# Mutating an antibody against a Cro/CI family regulator

The surface covered by this antibody Fv belonged to a Cro/CI family transcriptional regulator from Acidithiobacillus. It combined a basic patch, exposed glutamines and aliphatic side chains on a group of short helices, and part of the C-terminal tail.

Target sequence: MEPTPSLLLALQIAGSQRALAKLAGVSQPAVHKWVKGLSSPGLKASVQIERATNGAVRCSDLRPDIFGPPDTTPGTGPIKPSQLPLHRRNHDHE

Starting antibody: VH: EVQLVQSGAEVKKPGASVKVSCKASGYTFTDYDMYWVRQAPGQGLEWIGEIDPGDGEKNFNEKFKSRATLTVDTSTSTAYLELSSLRSEDTAVYYCARFGFEPYWGQGTLVTVSS VL: DIQMTQSPSSLSASVGDRVTITCKASQNIYSLPAWFQQKPGKAPKGLIRSANILLSGVPSRFSGSGSGTDFTLTISSLQPEDFATYYCQQLYLYPYTFGQGTKVEIK

Folding the sequences together gives this model.
Amino acid sequence: MEPTPSLLLALQIAGSQRALAKLAGVSQPAVHKWVKGLSSPGLKASVQIERATNGAVRCSDLRPDIFGPPDTTPGTGPIKPSQLPLHRRNHDHE
Amino acid sequence: EVQLVQSGAEVKKPGASVKVSCKASGYTFTDYDMYWVRQAPGQGLEWIGEIDPGDGEKNFNEKFKSRATLTVDTSTSTAYLELSSLRSEDTAVYYCARFGFEPYWGQGTLVTVSS
Amino acid sequence: DIQMTQSPSSLSASVGDRVTITCKASQNIYSLPAWFQQKPGKAPKGLIRSANILLSGVPSRFSGSGSGTDFTLTISSLQPEDFATYYCQQLYLYPYTFGQGTKVEIK
């Protein structure tokens, strides 16, 4: 099985499997299973990925069986530098 | 601003150990992994390993695992690399780097191993 | 270990030239290379993360592309301050290996 394009976008945004694991609140081996297509992000991890990517990767893109069918508009297209959380020191502003 | 300030140059004999420090400032030390890289004279970069200051988790290049020790002191926001059983091939500049969305590097520490 | 092979090992170019440096991974690293610039006696400086994401403060003449195994760093119009050695690094699997470097020199 291959990982979804949305998972691969999340991986690219995070910069490493370890970084994605931290953003999603899981272990790095769990992320490795996702990247190999052996499993999918769980409910909590999918929400955390959506939040950490500012909606560029949506939980419905990662788990349509849980969150409903993916939106066919933003979040699956090319990501621009301005859509990345490059300037954040933490997950939230303030 | 983020700064990583490393300890000064060291001259060591074969068989000795060296401990390089990397003091971090300008960010929450426990929020970011610290990794260590070295560069032998005239050569490229080699990744040694990383440590998570938040929980102490470490990952090593197997080449160094038996001789390298990575530690942190969260009270002083300082990371340490200790390399034991030194050989002349360990002569290099050793860098700490904070990994994340924006990588930051220390200034480097020259370790010279000679008889 | 994943090997990162850069081409060319060195090149000579003039100010204003378009410069292209390639990096090939020995296996799929998805979009997880980073690119660094290093000048003599200095620490490396980040340019590009995750194949094509330009880091803050890096001039727009730098760009990255590629996915899978084949990656490219491009400098669209070389400037005097761009004469340096460039490295790629993969961040997919431990150990996080670097390419051997590409030295960009004045012609």
């Amino acid at each position: 099985m291959e990982p979804t394009p949305s998972l691969l976008l999340a991986l690219q945004i995070a910069g490493s499997q370890r970084a994605l694991a931290k953003l999603a609140g899981v272990s790095q081996p769990a992320v490795h299973k996702w990247v190999k297509g052996l499993s999918s992000p769980g409910l909590k991890a999918s929400v955390q990925i959506e939040r950490a990517t500012n909606g560029a990767v949506r939980c419905s893109d990662l788990r349509p069986d849980i969150f409903g069918p993916p939106d066919t508009t933003p979040g699956t297209g090319p990501i621009k530098p301005s859509q990345l959380p490059l300037h954040r020191r933490n997950h939230d502003h303030e | 601003e983020v700064q990583l300030v490393q300890s000064g140059a060291e001259v060591k004999k074969p068989g000795a150990s060296v401990k390089v420090s990397c003091k971090a400032s300008g960010y929450t030390f426990t929020d970011y992994d610290m990794y260590w890289v070295r560069q032998a004279p005239g050569q490229g970069l080699e990744w040694i390993g990383e440590i998570d200051p938040g929980d102490g988790e470490k990952n090593f290049n197997e080449k160094f695992k038996s001789r390298a020790t990575l530690t942190v002191d969260t009270s002083t926001s300082t990371a340490y690399l200790e390399l034991s059983s030194l050989r002349s091939e360990d002569t290099a500049v050793y860098y700490c780097a904070r990994f994340g969305f924006e990588p930051y590097w220390g200034q480097g520490t020259l370790v010279t191993v000679s008889s | 270990d994943i090997q990162m092979t850069q081409s060319p090992s060195s090149l000579s170019a003039s100010v204003g030239d378009r410069v292209t440096i390639t990096c090939k991974a020995s296996q799929n690293i998805y979009s997880l290379p980073a690119w660094f610039q290093q000048k003599p006696g200095k620490a490396p400086k980040g340019l590009i993360r995750s194949a094509n994401i330009l880091l803050s403060g890096v001039p727009s003449r730098f760009s990255g592309s590629g996915s899978g195994t084949d990656f490219t760093l491009t400098i669209s119009s070389l400037q005097p301050e761009d004469f340096a050695t460039y490295y790629c690094q993969q961040l997919y699997l431990y150990p996080y290996t670097f390419g051997q470097g590409t030295k960009v020199e004045i012609k």

All structures and outcomes here were computed, and none was tested in the laboratory. Antibody residues are marked HC (heavy chain) or LC (light chain) and numbered sequentially along each chain; unmarked residues belong to the target.

## Trial 1: LC Y96G

LC Tyr96, in CDR-L3, only grazed Ser16 and Arg18. Its mutation to glycine was predicted to be very harmful. The antibody could no longer be placed reliably, which suggested that the ring supported the binding site, perhaps where the two chains meet.

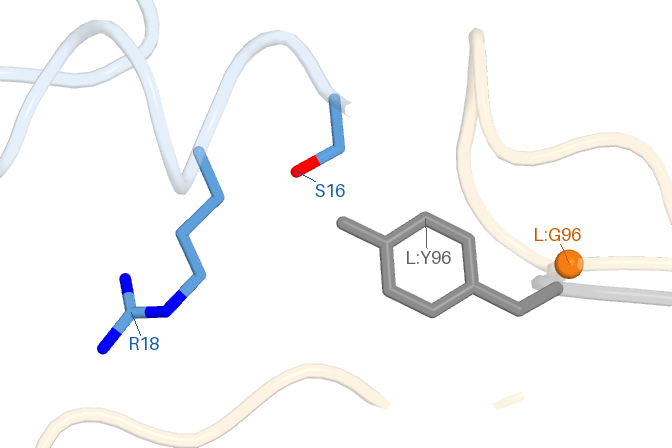
LC Y96G is shown with the old side chain in gray, the new residue in orange, and target Ser16 and Arg18 in blue. Only one of the repeated predictions is pictured each time, with dashes for its possible hydrogen bonds; the discussion ignores those that don't recur across predictions.

## Trial 2: LC Y96S

The same tyrosine, at the edge of Ser16 and Arg18, next became serine. The calculation strongly disfavored this mutation and gave no dependable complex. A small hydroxyl side chain apparently could not stand in for the aromatic ring.

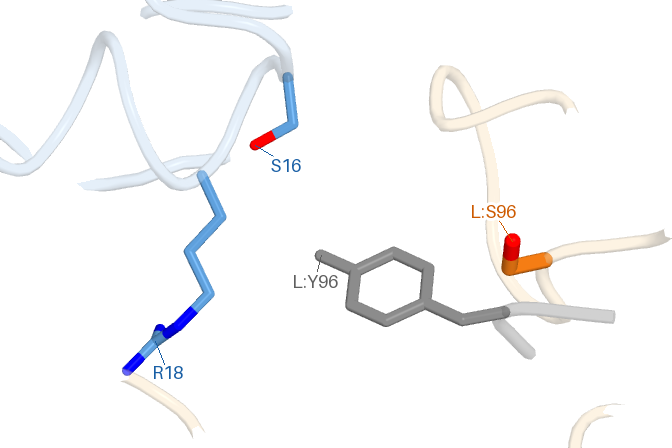
LC Y96S is shown beside target Ser16 and Arg18.

## Trial 3: LC S50H and LC Y92L

LC Ser50, in CDR-L2, nestled against Gln12 and hydrogen-bonded to it. LC Tyr92, in CDR-L3, lay against Gln17 and Val35, its backbone bonded to Gln17. With histidine and leucine in their places, the design was far inferior by the score. Its placement became uncertain, possibly through crowding at Gln12, loss of aromatic packing, or both.

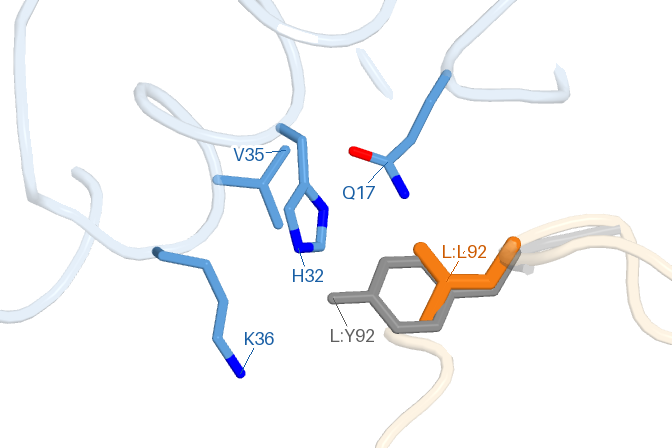
LC Y92L is overlaid on the earlier pose, with target Gln17, His32, Val35 and Lys36.

## Trial 4: HC F101L

HC Phe101, in CDR-H3, rested on Leu86 in the target's tail. Leucine here was predicted to be harmless but no improvement, and was not kept. The pose shifted, leaving the leucine just brushing Ile13, so the ring's contact with Leu86 seemed dispensable.

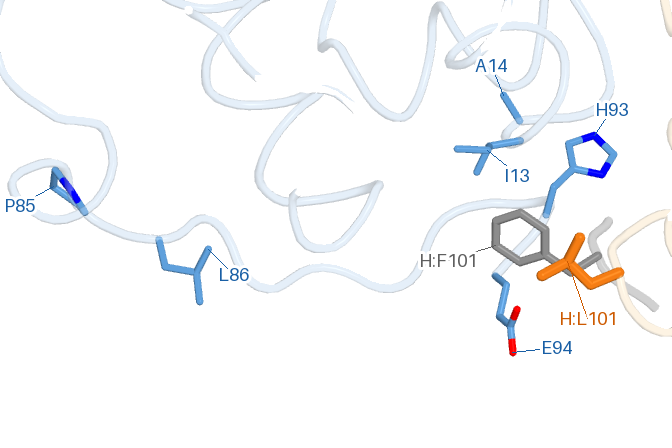
HC F101L is shown among target Ile13, Ala14, Pro85 and Leu86.

## Trial 5: HC F101N

The phenylalanine lying on Leu86 was then exchanged for asparagine. This was predicted to improve binding greatly, and the variant became the working design. The asparagine held no consistent target contact, so contacts did not explain the gain. A small polar residue may simply have suited the loop better than a hydrophobic one.

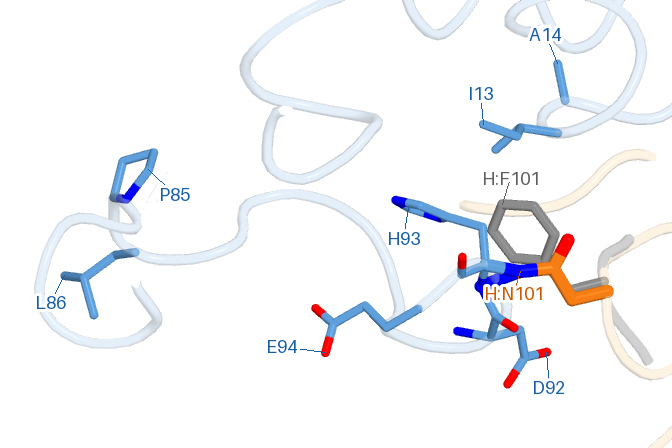
HC F101N is shown near target Ile13, Pro85, Leu86 and Asp92 to Glu94.

## Trial 6: HC E50S and LC L93R

HC Glu50, in CDR-H2, formed a salt bridge with Arg18, while LC Leu93, in CDR-L3, lightly touched Gln17 and His32. The double mutation was predicted to impair binding severely, and no clear pose emerged. Both changes made the antibody more positive opposite a basic surface, a plausible cause, although their effects were not separated.

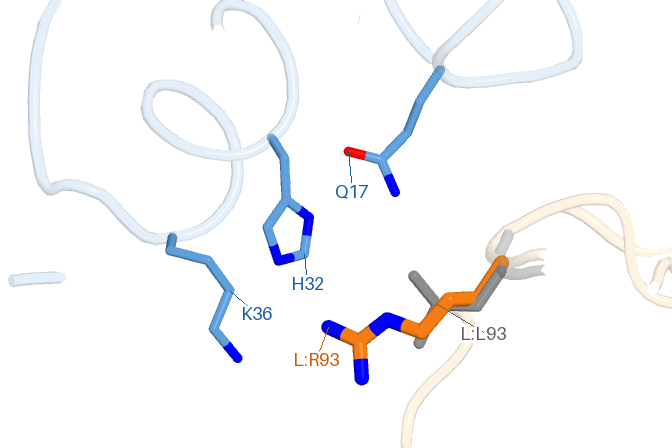
LC L93R is overlaid on the earlier pose, with target Gln17, His32 and Lys36.

## Trial 7: HC D33I and LC S50Y

HC Asp33, in CDR-H1, lay against Arg18 and paired with its charge and that of Lys22; LC Ser50 held Gln12. Isoleucine and tyrosine at these sites were heavily disfavored by the calculation. The complex was poorly defined. Isoleucine cannot form salt bridges and tyrosine needs much more room than serine, so either could have been responsible.

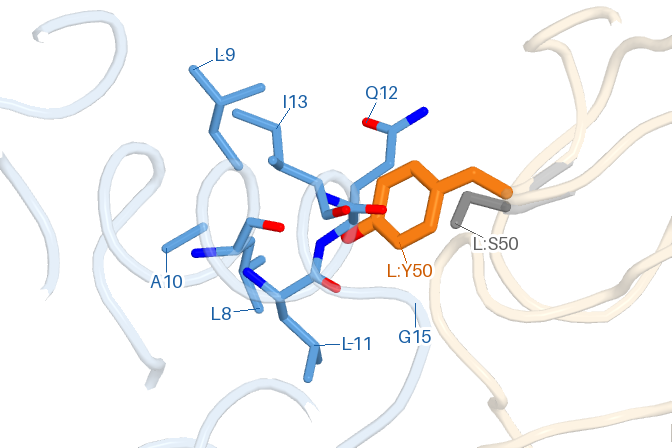
LC S50Y is overlaid on the earlier pose, beside target Leu8 to Ile13 and Gly15.

## Trial 8: HC D52Q and HC N101A

HC Asp52, in CDR-H2, made salt bridges to Arg18 and Lys22, whereas HC Asn101 had no regular partner. Changing them to glutamine and alanine was predicted to be very harmful. No reliable pose remained. The lost charge was a likely contributor, but the alanine could not be cleared.

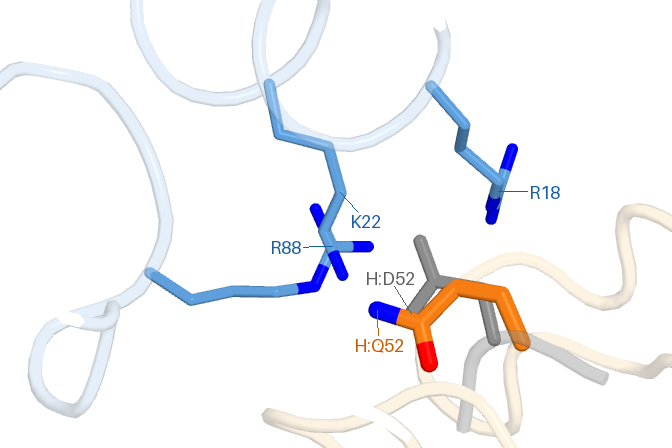
HC D52Q is shown with target Arg18, Lys22 and Arg88.

## Trial 9: LC N52F

LC Asn52, in CDR-L2, hydrogen-bonded to Gln12. The phenylalanine variant was far inferior by the score. Its ring settled against Gln12 and Ile79 without that bond. Elsewhere, HC Glu50 gained packing with Arg18, while HC Asp52 lost its salt bridge to that residue. Added nonpolar contact apparently did not repay the lost polar interactions.

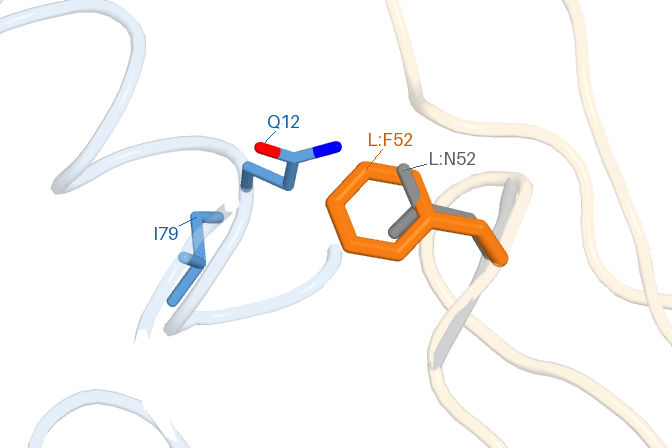
LC N52F is shown with target Gln12 and Ile79, the old antibody overlaid on the new pose.

## Trial 10: LC I53P

LC Ile53, also in CDR-L2, made only glancing contact with Gln12. Proline was predicted to weaken binding sharply, leaving the docking uncertain. Because proline restricts the backbone and lacks an amide hydrogen, it may have distorted the loop that held Gln12.

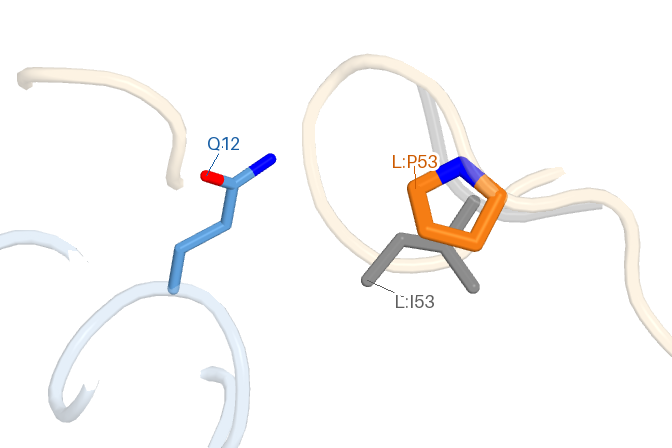
LC I53P is overlaid on the earlier pose beside target Gln12.

## Trial 11: HC N101W and LC I53T

Tryptophan replaced HC Asn101, which lacked a stable contact, and threonine replaced LC Ile53 at the fringe of Gln12. The calculation strongly disfavored the pair and found no convincing arrangement. Returning an aromatic ring to CDR-H3 may have undone the benefit of asparagine, though threonine could also have unsettled CDR-L2.

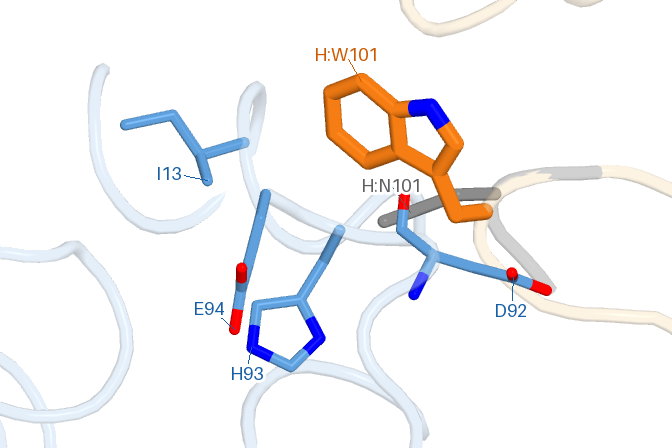
HC N101W is overlaid on the earlier pose, with target Ile13, Asp92, His93 and Glu94.

## Trial 12: HC D52Y

HC Asp52, the partner of Arg18 and Lys22, was changed alone to tyrosine. This was predicted to be highly harmful, and the antibody had no well-defined position. The site probably needed a negative charge, a short side chain, or both.

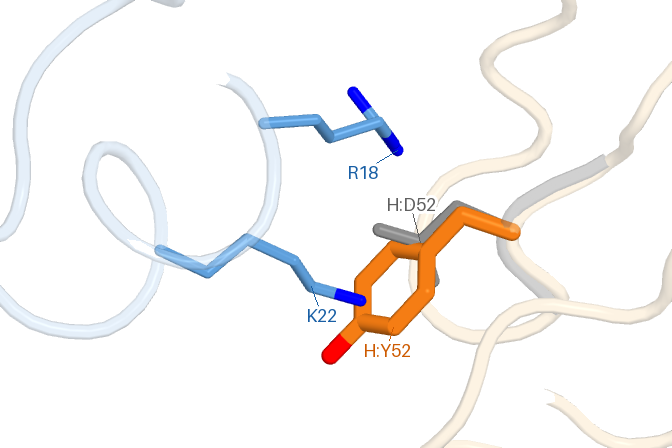
HC D52Y is overlaid on the earlier pose, with target Arg18 and Lys22.

## Trial 13: HC R98H and LC L91N

HC Arg98, in CDR-H3, had no lasting target contact, and LC Leu91, in CDR-L3, skimmed Gly15, Ser16 and Gln17. Histidine and asparagine were together about neutral by the score and were not adopted. The histidine likewise had no steady partner and the asparagine skimmed the same residues, suggesting some tolerance at both sites.

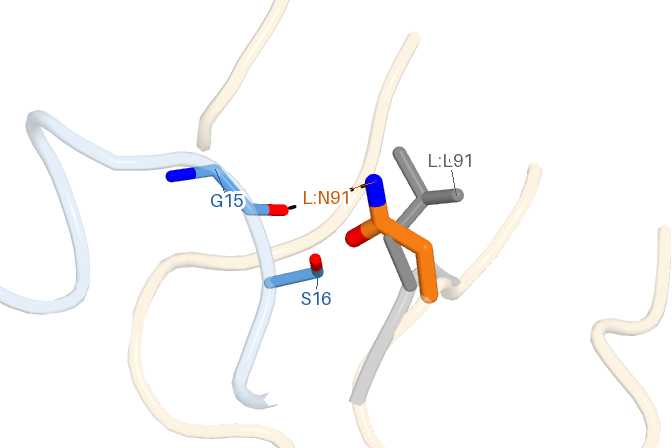
LC L91N is shown with target Gly15 and Ser16, the old antibody overlaid on the new pose.

## Trial 14: HC D31L and LC Y92P

HC Asp31, in CDR-H1, lightly touched Lys22, Arg88 and Arg89. LC Tyr92 covered Gln17 and Val35 and bonded to Gln17 through its backbone. Leucine and proline here were predicted to impair binding greatly, and no trustworthy pose resulted. Proline may have disrupted both the packing and the backbone geometry, while leucine removed an acid near basic residues.

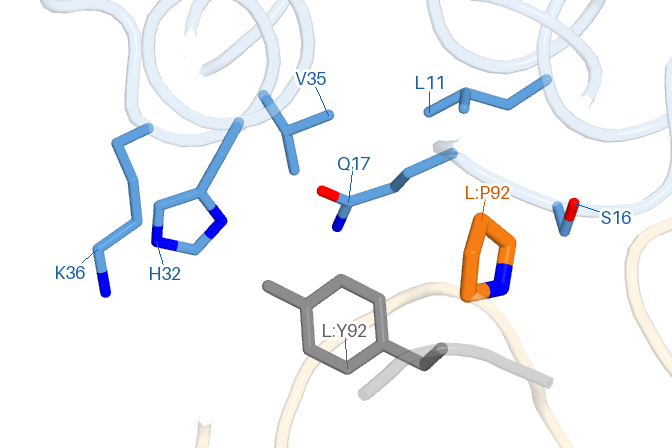
LC Y92P is shown among target Leu11, Gln17, His32 and Val35.

## Trial 15: HC N59W and HC R98Y

HC Asn59, in CDR-H2, just reached Arg18, and HC Arg98 had no steady target partner. Tryptophan and tyrosine were predicted to be harmless without being helpful, so the working design stood.

In a shifted pose, the tryptophan lay against Arg18 and LC Leu91 against Ser16, while the tyrosine found no consistent contact. HC Glu50 and HC Glu57 lost their salt bridges to Arg18, so gains and losses may have balanced.

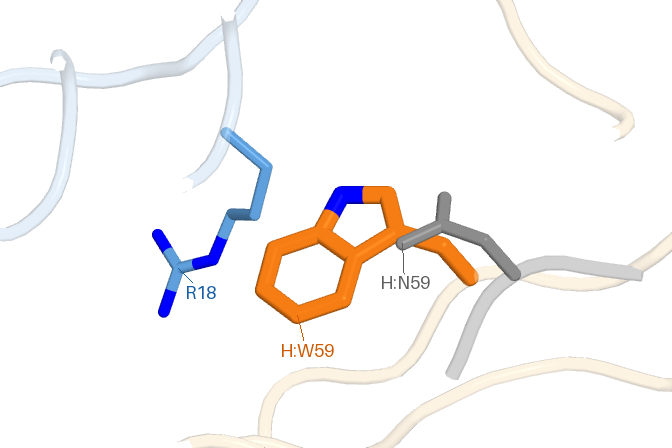
HC N59W is shown beside target Arg18.

## Trial 16: HC N59W and LC Y92F

Tryptophan again replaced HC Asn59 at the edge of Arg18, and phenylalanine replaced LC Tyr92 over Gln17 and Val35. This variant was superior by the score and became the working design.

The phenylalanine preserved the packing and the backbone bond to Gln17, so the hydroxyl appeared unnecessary. The tryptophan met Arg18, whose flat cationic group suits an aromatic partner. The backbone of HC Asp31 gained a hydrogen bond to Lys22, while Arg18 lost its packing with HC Asp33 and its salt bridges to HC Glu50 and HC Glu57. Neither mutation was tested alone, so the credit belonged to the pair.

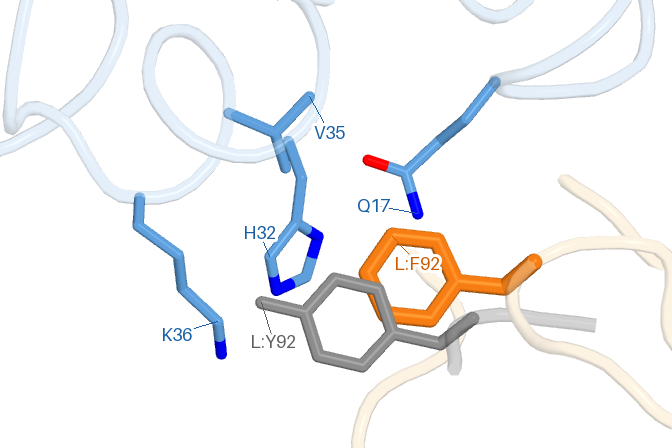
LC Y92F is shown with target Gln17, His32, Val35 and Lys36.

## Trial 17: LC F92T and LC L93T

Threonines replaced LC Phe92, which rested on Gln17 and Val35, and LC Leu93, which brushed Gln17 and His32. The calculation strongly disfavored this variant and could not place it with confidence. Threonine was probably too small to cover the same surface as the ring, although the neighboring mutation may have contributed.

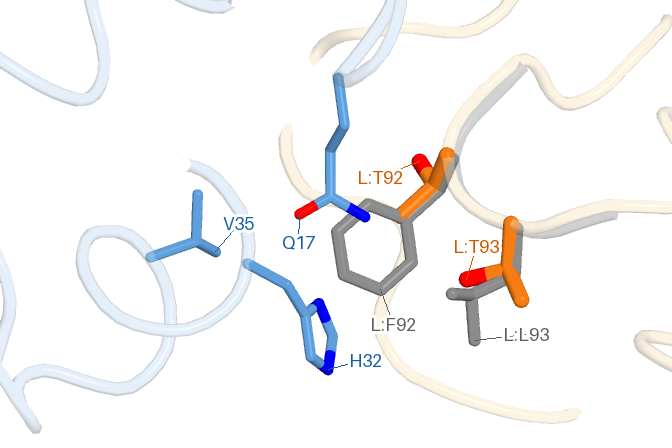
LC F92T and LC L93T are overlaid on the earlier pose, with target Gln17, His32 and Val35.

## The final design and what the target asked of it

The best design came from trial 16 and carried HC N59W, HC F101N and LC Y92F. It was far superior to the start by the score.

Final antibody: VH: EVQLVQSGAEVKKPGASVKVSCKASGYTFTDYDMYWVRQAPGQGLEWIGEIDPGDGEKWFNEKFKSRATLTVDTSTSTAYLELSSLRSEDTAVYYCARFGNEPYWGQGTLVTVSS VL: DIQMTQSPSSLSASVGDRVTITCKASQNIYSLPAWFQQKPGKAPKGLIRSANILLSGVPSRFSGSGSGTDFTLTISSLQPEDFATYYCQQLFLYPYTFGQGTKVEIK

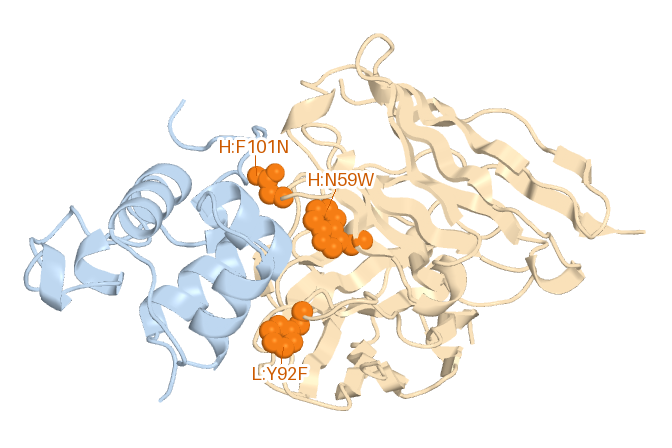
The final complex is shown with the target in pale blue, the antibody in pale orange and the mutated side chains as orange spheres.

The final interface was modelled with confidence. In it, HC Asn101 lay against Pro85 and Leu86 and hydrogen-bonded to the Leu86 backbone, contacts not seen consistently when it was introduced. HC Thr30, HC Asp31, HC Tyr32 and LC Ile53 also engaged the tail.

At Arg18 and Lys22, the predictions favored short acids at HC 33 and HC 52, with the more direct evidence for HC 52. Tryptophan at HC 59 was accommodated even as the glutamate salt bridges disappeared. Around Gln12 they favored small hydrogen-bonding residues, LC Ser50 and LC Asn52. They also favored an aromatic ring at LC 92 over Gln17 and Val35, and asparagine over phenylalanine or leucine at HC 101. LC Tyr30 and LC Leu32 covered the aliphatic patch but were never varied.

The calculation disfavored variants that shrank LC Tyr96, put bulky rings beside Gln12, introduced proline into the light-chain loops, or removed acids facing the basic patch. As LC Tyr96 and LC Ile53 showed, slight contact with the target did not make a residue free to change.